Biochemist: The target is an anti-sigma factor antagonist from the Terrabacteria group, possibly a single domain of it, and the binder is a 116-residue nanobody.

Target sequence: MGLEVNMCIKQDTVFTRFKGELDEMSVTDIRAKLCEILRKYDVKNIVFNMRDLSFMDSTGIGMIIGRYNQVKEKCGKIILCDLNQNIEKIIVMSGLLKICTLRDSEASARWFLGL

Starting nanobody: EVQLVESGGGLVQAGGSLRLSCAASGSISDAFIMGWYRQAPGKQRVVVASIFAGGFIMYSNSVKGRFTISRDNAKNTVYLQMNSLKPEDTAVYYCWLLDISGIEYWGQGTQVTVSS

The predicted pose of the binder on its target:
């Protein structure tokens, strides 16, 4: 239970890797850190690695959507990668693919962004 | 800009039912997510139920099978039908809307009190 998050900045992209549950108990800290990174650094893209994400509710989805404005203002992209079947179903059914791009892996995401 | 006004809260005995309504000041047909949060005394505000633009619905585990979220785009209103209420459901219930640009709108809240 709970959430562990690993963040790594490479060039203009922050890689955010989740382990555990993305819900109301965990989103506040992540939101604050991503907002700071997007404001303070020359970062325009976010890659969310969801390989070890066991659960996501609408609060977690809202956190992702909430980054859209900041990323769009910088002409960047939000990429979701390494989805398991349950998370992929939620991503597709929630309509997140209207504002996010799905890739198979971080390697594919890096290729897509020209990194 | 959207304003949200909740109604339908009140005092009800355990096992009873209530229906909450959230009237929006503008069209809700383009909202990405609409939903209901609740905040029990001394606790963090948590999601209860959400409905997405395409009709996908999510519930918290604590309310599944008891609560039903729905919307009426013609009336710009979202509803929460709450059945089989328990004292643990006592909270202020807030209507919530997230648009496609990531902007959040909140209602003022409506009190639900479930007595044993």
């Amino acid at each position: 239970m709970g959430l562990e998050v690993n963040m790594c900045i490479k060039q203009d992209t922050v890689f955010t890797r989740f382990k555990g549950e993305l819900d109301e108990m965990s989103v506040t800290d992540i939101r604050a850190k991503l907002c700071e990174i997007l404001r303070k650094y020359d970062v325009k893209n976010i890659v969310f690695n969801m390989r070890d994400l066991s659960f996501m509710d609408s609060t977690g989805i809202g956190m992702i959507i909430g980054r859209y404005n900041q990323v769009k203002e910088k002409c960047g992209k939000i990429i979701l990668c390494d989805l398991n079947q349950n998370i992929e179903k939620i991503i597709v059914m929630s309509g997140l693919l209207k504002i996010c791009t799905l890739r198979d892996s971080e390697a594919s995401a890096r290729w897509f962004l020209g990194l | 800009e959207v304003q949200l006004v909740e109604s339908g809260g009140g005092l009800v005995q355990a096992g009873g039912s209530l229906r909450l309504s959230c009237a929006a000041s503008g069209s809700i047909s383009d909202a990405f997510i609409m939903g209901w949060y609740r905040q029990a005394p001394g606790k963090q505000r948590v999601v209860v139920a959400s409905i997405f633009a395409g009709g996908f619905i999510m519930y918290s585990n604590s309310v599944k099978g008891r609560f039903t979220i729905s919307r009426d785009n013609a009336k710009n209103t979202v509803y929460l039908q709450m059945n089989s209420l328990k004292p643990e459901d006592t909270a202020v219930y807030y209507c919530w809307l997230l648009d496609i640009s990531g902007i959040e709108y909140w209602g003022q809240g409506t009190q639900v009190t479930v007595s044993s």

Numbering runs sequentially along each chain, with no antibody scheme. What is the site like?

Structural biologist: It is largely helical. The target's Ile61, Ile65, Met93, Leu96 and Ile99 offer hydrophobic surface, with polar Glu24, Ser58 and Thr59 alongside. Every structure and outcome here comes from computation, and none is a measurement. Each step is compared with the reference, the best design so far.

Biochemist: Take F56V/G102M. The binder's Phe56, in CDR2, rests on the target's Met93 and Ser94, while Gly102, in CDR3, grazes Ile65 and Gly66. Is the pair favourable or unfavourable?

Structural biologist: Strongly unfavourable, by prediction. No reliable pose emerges. Valine may be too short to cover Met93, or methionine too bulky beside the helix.

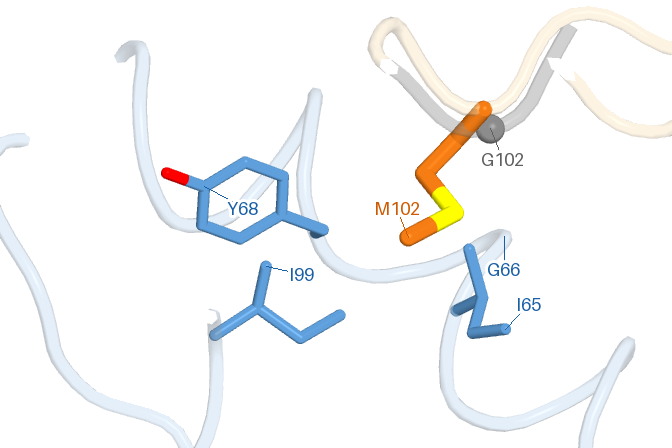
G102M laid onto the earlier design's pose near target Ile65, Gly66, Tyr68 and Ile99, with the old residue gray, the new orange and the target blue. Throughout, dashed lines are the polar contacts of just the one model drawn; some don't hold up in repeat predictions, and the text doesn't count them.

Biochemist: F32L/F56I replaces Phe56 along with CDR1's Phe32, which lies against the target's Ile65, Gly95 and Leu96. Might this variant bind more poorly?

Structural biologist: Yes, far poorer binding is expected, and its placement is uncertain. Both substitutions keep hydrophobicity but remove a flat ring, so shape probably matters at one position or both.

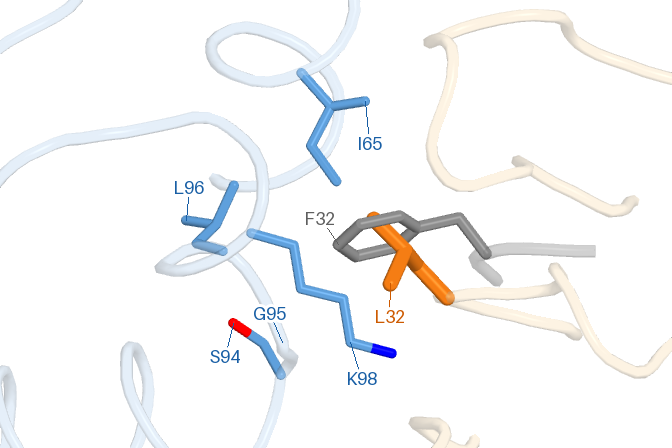
F32L near target Ile65, Ser94, Gly95, Leu96 and Lys98.

Biochemist: F32L/I100T also changes CDR3's Ile100, which touches the target's Ile99. Does it bind more tightly or more loosely than the reference?

Structural biologist: Much more loosely, in the prediction, again without a dependable pose. Threonine's hydroxyl may suit Ile99 poorly, but F32L could account for the loss alone.

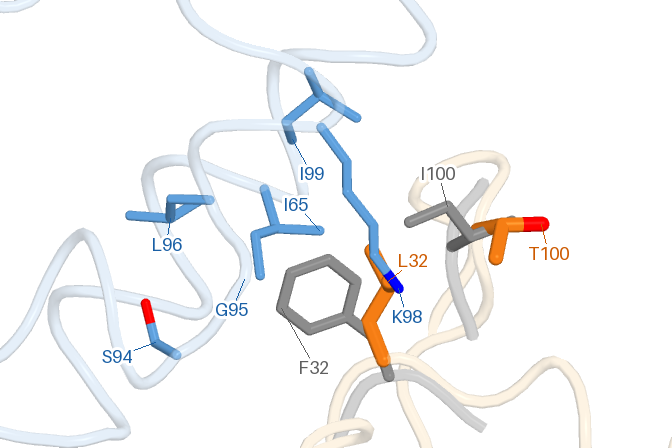
F32L/I100T near target Ile65, Gly95, Leu96 and Ile99.

Biochemist: CDR3's Asp99 only brushes the target's Ile65. Would you expect D99T to help engagement?

Structural biologist: Yes, it is predicted to help, and this variant becomes the reference. Thr99 is just as peripheral, but its neighbour Ile100 gains contact with the target's Lys98. Losing a charge or adding a β-branched residue may settle the loop.

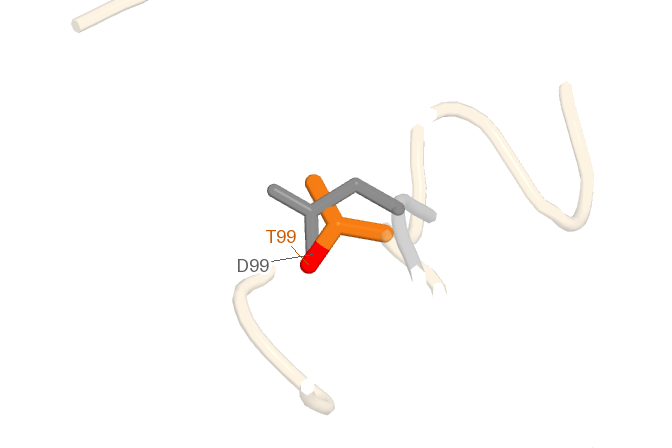
D99T, with no target residue close enough to be drawn.

Biochemist: In F52Y/G102S, Gly102 changes along with CDR2's Phe52, which sits against the target's Ser58, Ile61 and Ser94. How is binding affected?

Structural biologist: Negatively, by prediction. Tyr52 keeps Ile61 and Ser94 but leaves Ser58. Ser102 meets Ile65 and Asn69, and the Ile100 backbone hydrogen-bonds to Asn69. However, the binder's Met58, Leu98 and Ile100 lose touch with the target's Ser58, Gly62 and Lys98, respectively, which suggests a costly shift in seating.

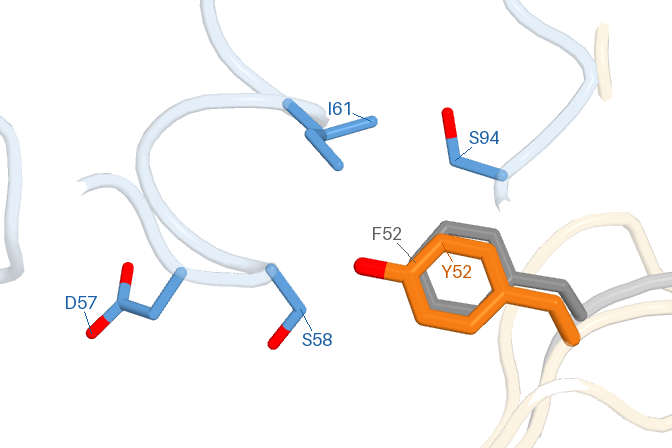
F52Y near target Asp57, Ser58, Ile61 and Ser94.

Biochemist: T99S/G102N alters CDR3 residues that skim the target's Ile65, and Gly66 too in Gly102's case. Is this a stronger binder?

Structural biologist: No, it is modelled as far weaker, with no trustworthy pose. Serine may support the loop less well, or asparagine may crowd the helix.

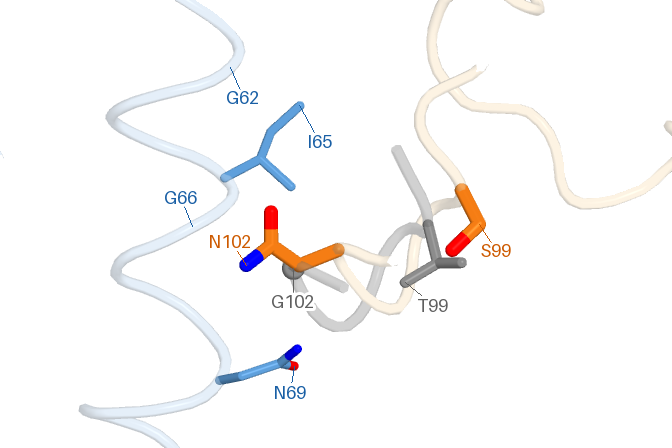
T99S/G102N near target Gly62, Ile65, Gly66 and Asn69.

Biochemist: Consider F32R/S101H. Phe32 covers the target's Ile65 and Gly95, while CDR3's Ser101 lightly touches Tyr68 and Asn69. Favourable or unfavourable?

Structural biologist: Very unfavourable, as computed. His101 hydrogen-bonds to Asn69, but Arg32 keeps only Ile65 and brings positive charge close to the target's Lys98. The binder's framework Gln44 also loses its hydrogen bond to the target's Glu24 backbone. Repulsion and lost packing plausibly outweigh the gains.

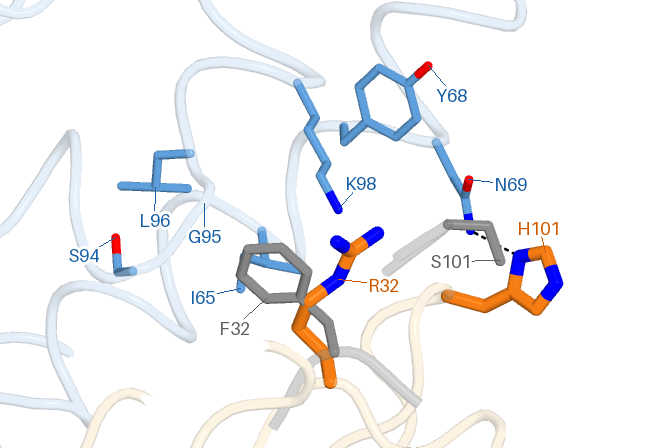
F32R/S101H near target Ile65, Tyr68, Asn69, Gly95 and Lys98.

Biochemist: I33S/S101N changes Ser101 together with CDR1's Ile33, which leans on the target's Ile65. Might binding be poorer?

Structural biologist: Yes, it is expected to be much poorer. Asn101 makes a backbone hydrogen bond to Asn69, but Ser33 has no lasting contact, and the Gln44 bond to Glu24 disappears. I suspect the uncovered Ile65, though neither substitution is isolated.

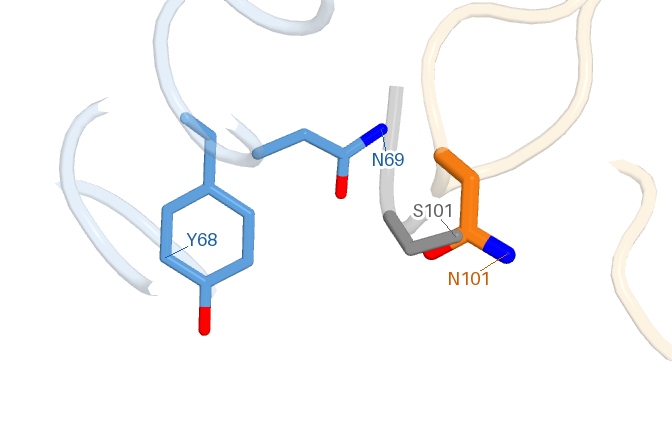
S101N near target Tyr68 and Asn69.

Biochemist: What about F52Y alone, at the ring touching the target's Ser58, Ile61 and Ser94? Tighter or looser?

Structural biologist: Neither; it is predicted to bind about as well, so the reference stands. Tyr52 hydrogen-bonds to Ser58 and retains Ile61 and Ser94. The binder's Trp96 gains contact with Ser58 while its Met58 loses it, apparently an even trade.

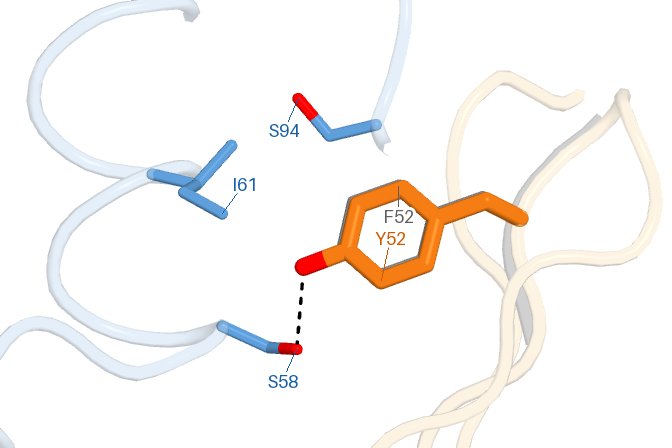
F52Y near target Ser58, Ile61 and Ser94.

Biochemist: Would you expect F32L by itself to help, given Phe32's contacts with the target's Ile65 and Gly95?

Structural biologist: No, it should hinder engagement severely, according to the prediction. Leu32 holds Ile65 but loses Gly95. A flat ring probably lies better against the backbone that glycine leaves exposed. This substitution could suffice to explain both earlier losses involving it.

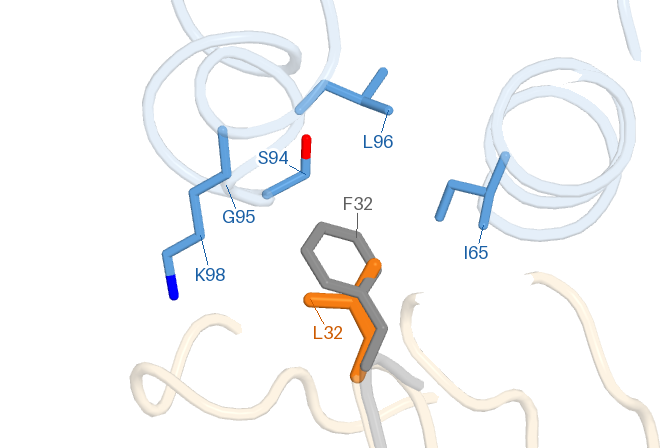
F32L near target Ile65, Ser94, Gly95, Leu96 and Lys98.

Biochemist: In G54N/L98I, CDR2's Gly54 has no persistent contact, and CDR3's Leu98 rests on the target's Gly62 and Ile65. How is binding affected?

Structural biologist: Positively, in the model, and both substitutions enter the reference. Asn54 hydrogen-bonds to the target's Met93 backbone, and Ile98 keeps leucine's partners. In the framework, Gln44 gains the target's Met25 while Val46 loses Glu24. The new bond may anchor CDR2 and branching may steady CDR3, but the credit is inseparable.

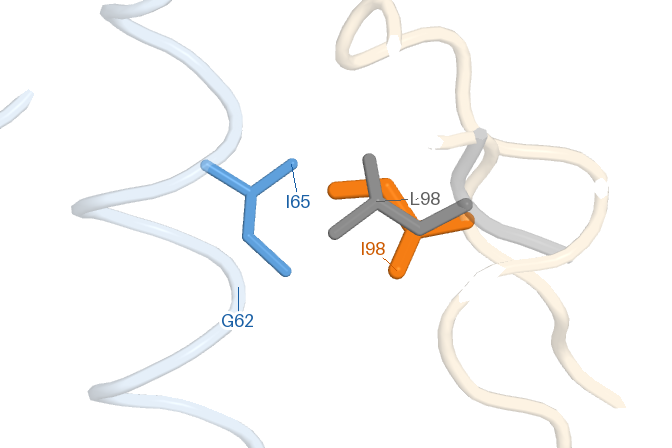
L98I near target Gly62 and Ile65.

Biochemist: Trp96, at the base of CDR3, makes only glancing contact with the target's Ser58. Is W96L a stronger binder?

Structural biologist: No, it is predicted to be weaker. Leu96 has no steady contact, the binder's Ile98 comes away from Gly62 and Ile65, and its Ser101 loses a backbone hydrogen bond to Asn69. The tryptophan probably props up the loop.

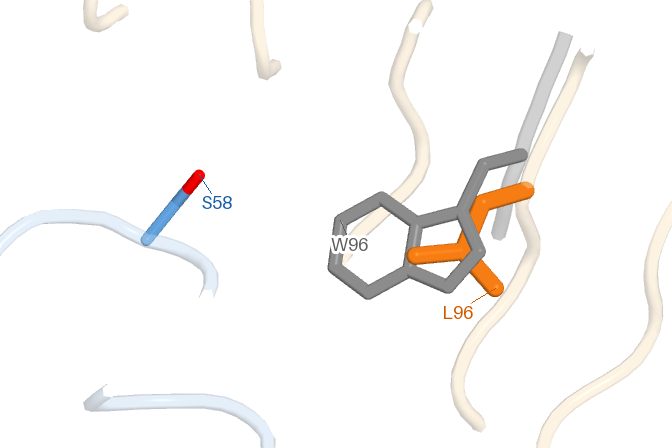
W96L near target Ser58.

Biochemist: F52W enlarges the ring against the target's Ser58, Ile61 and Ser94. Is that favourable?

Structural biologist: It is computed to be highly unfavourable. Trp52 touches the same residues, so the contacts don't explain it. The larger ring may simply fit with strain.

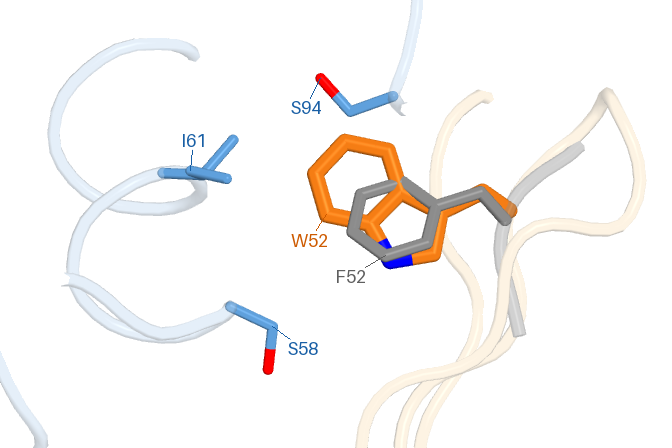
F52W near target Ser58, Ile61 and Ser94.

Biochemist: Ile33 now reaches the target's Ser58, Ile61 and Ile65. Might I33V bind more poorly?

Structural biologist: Yes, poorer binding is expected. Val33 keeps none of those contacts steadily. Isoleucine's extra carbon seems necessary to reach the helix.

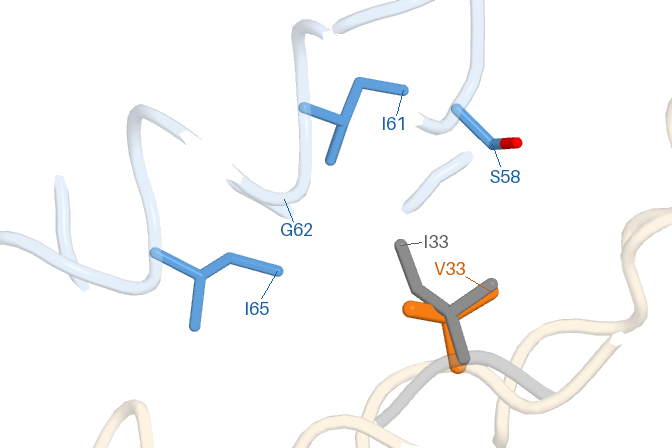
I33V near target Ser58, Ile61, Gly62 and Ile65.

Biochemist: F52N/I98Q puts amides where Phe52 meets the target's Ser58, Ile61 and Ser94, and where Ile98 meets Gly62 and Ile65. Tighter or looser?

Structural biologist: Far looser, as modelled. Asn52 and Gln98 hydrogen-bond to the backbones of Ser94 and Gly62, respectively. Yet Asn52 leaves Ile61, and the binder's Ile33 loses Ile61 and Ile65. The bonds apparently cannot repay the lost hydrophobic burial.

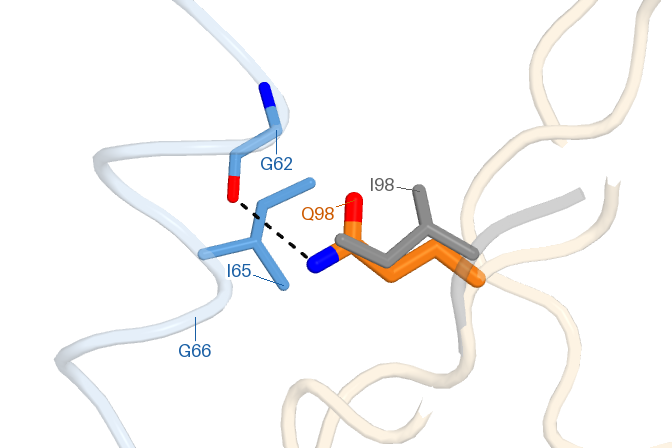
I98Q near target Gly62, Ile65 and Gly66.

Biochemist: Would you expect I33T to help, where Ile33 spans the target's Ser58, Ile61 and Ile65?

Structural biologist: No, the prediction is that it greatly hinders engagement. Thr33 only grazes Ile65, the binder's Phe52 loses Ser58, and Ser101 loses its bond to Asn69. Threonine is as short as valine and also polar, which may explain the larger penalty.

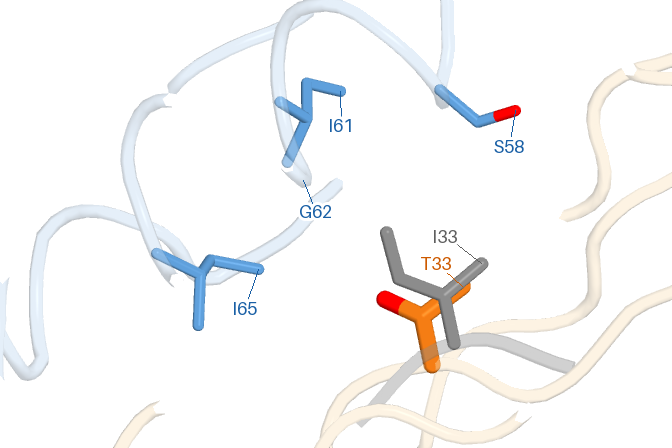
I33T near target Ser58, Ile61, Gly62 and Ile65.

Biochemist: F32S removes the ring lying over the target's Ile65, Gly95 and Leu96. How is binding affected?

Structural biologist: Negatively, by prediction. Ser32 retains just a faint contact with Ile65, consistent with this patch favouring a ring. The drop is smaller than leucine's against an earlier reference, which the contacts don't explain.

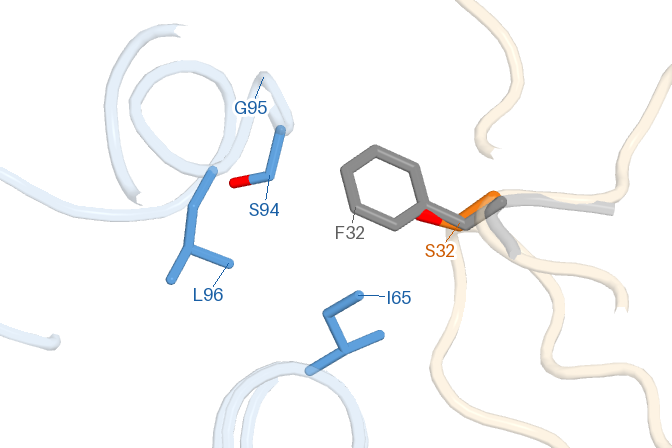
F32S near target Ile65, Ser94, Gly95 and Leu96.

Biochemist: Take F52Y/G102S on the present reference. Phe52 touches the target's Ser58, Ile61 and Ser94, and Gly102 skims Ile65 and Gly66. Is it a stronger binder?

Structural biologist: Yes, it is predicted to be stronger and becomes the reference. Tyr52 hydrogen-bonds to Ser58 while keeping Ile61 and Ser94. Ser102 nestles against Gly66 and Asn69 and hydrogen-bonds to the backbones of Ile65, Tyr68 and Asn69, although Ser101 gives up its bond to Asn69. The same pair scored below the reference before G54N/L98I arrived, so those substitutions may position the loops to use these hydroxyls.

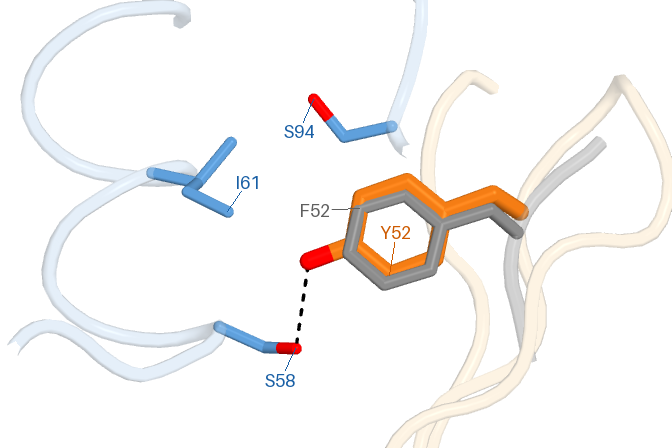
F52Y near target Ser58, Ile61 and Ser94.

Biochemist: I33A/S102D replaces Ile33, against the target's Ile61 and Ile65, and Ser102, with its bonds to the helix backbone. Favourable or unfavourable?

Structural biologist: Strongly unfavourable, as computed, with no credible pose. Alanine is probably too short, and aspartate's carboxylate cannot donate hydrogen bonds to backbone carbonyls. Either could be responsible.

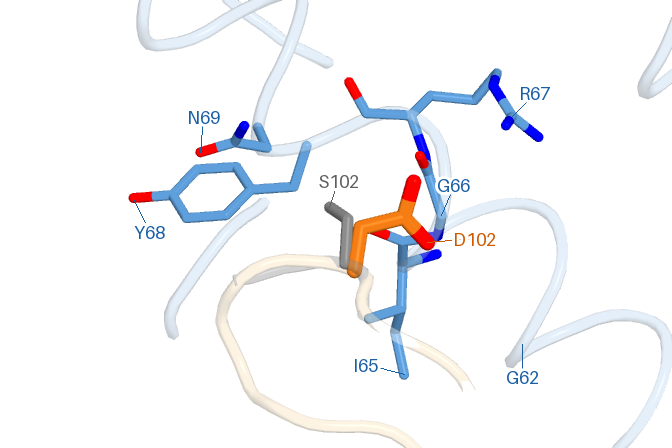
S102D laid onto the earlier design's pose near target Ile65, Gly66, Tyr68 and Asn69.

Biochemist: Which design is best overall?

Structural biologist: The one carrying F52Y/G54N/L98I/D99T/G102S. It is predicted to bind far better than the start, with a confidently modelled interface.

Final sequence: EVQLVESGGGLVQAGGSLRLSCAASGSISDAFIMGWYRQAPGKQRVVVASIYANGFIMYSNSVKGRFTISRDNAKNTVYLQMNSLKPEDTAVYYCWLITISSIEYWGQGTQVTVSS

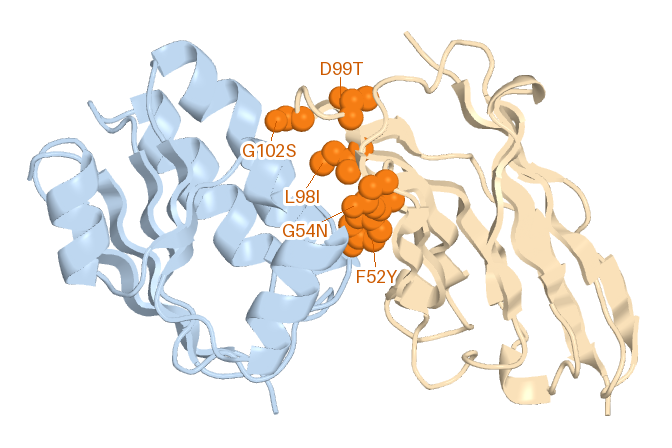
The final complex, with the target pale blue, the binder pale orange and side chains that differ from the start as orange spheres.

Biochemist: What does this target want from a binder?

Structural biologist: The predictions favour well-fitted hydrophobic cover around the target's Ile61 and Ile65. That means phenylalanine at binder position 32, a full-length isoleucine at 33 and an aliphatic residue at 98, with Trp96 apparently supporting CDR3. Phe56 covers the target's Met93 and Ile100 its Lys98 and Ile99, though neither is changed alone. Position 52 suits phenylalanine or tyrosine, and 99 prefers threonine to aspartate.

Around that core, they favour neutral hydrogen-bonding groups: Asn54 to the target's Met93 backbone, Tyr52 and Ser50 to Ser58, Tyr37 to Thr59, Gln44 to the Glu24 backbone, and a small Ser102 against the helix near Asn69, provided the surrounding loops suit it.

Avoid shortening the side chain at 33, removing the ring at 32 or 96, and tryptophan at 52. Evidence from paired substitutions also argues, less firmly, against positive charge near the target's Lys98, larger or acidic residues at 102, and trading hydrophobic packing for hydrogen bonds.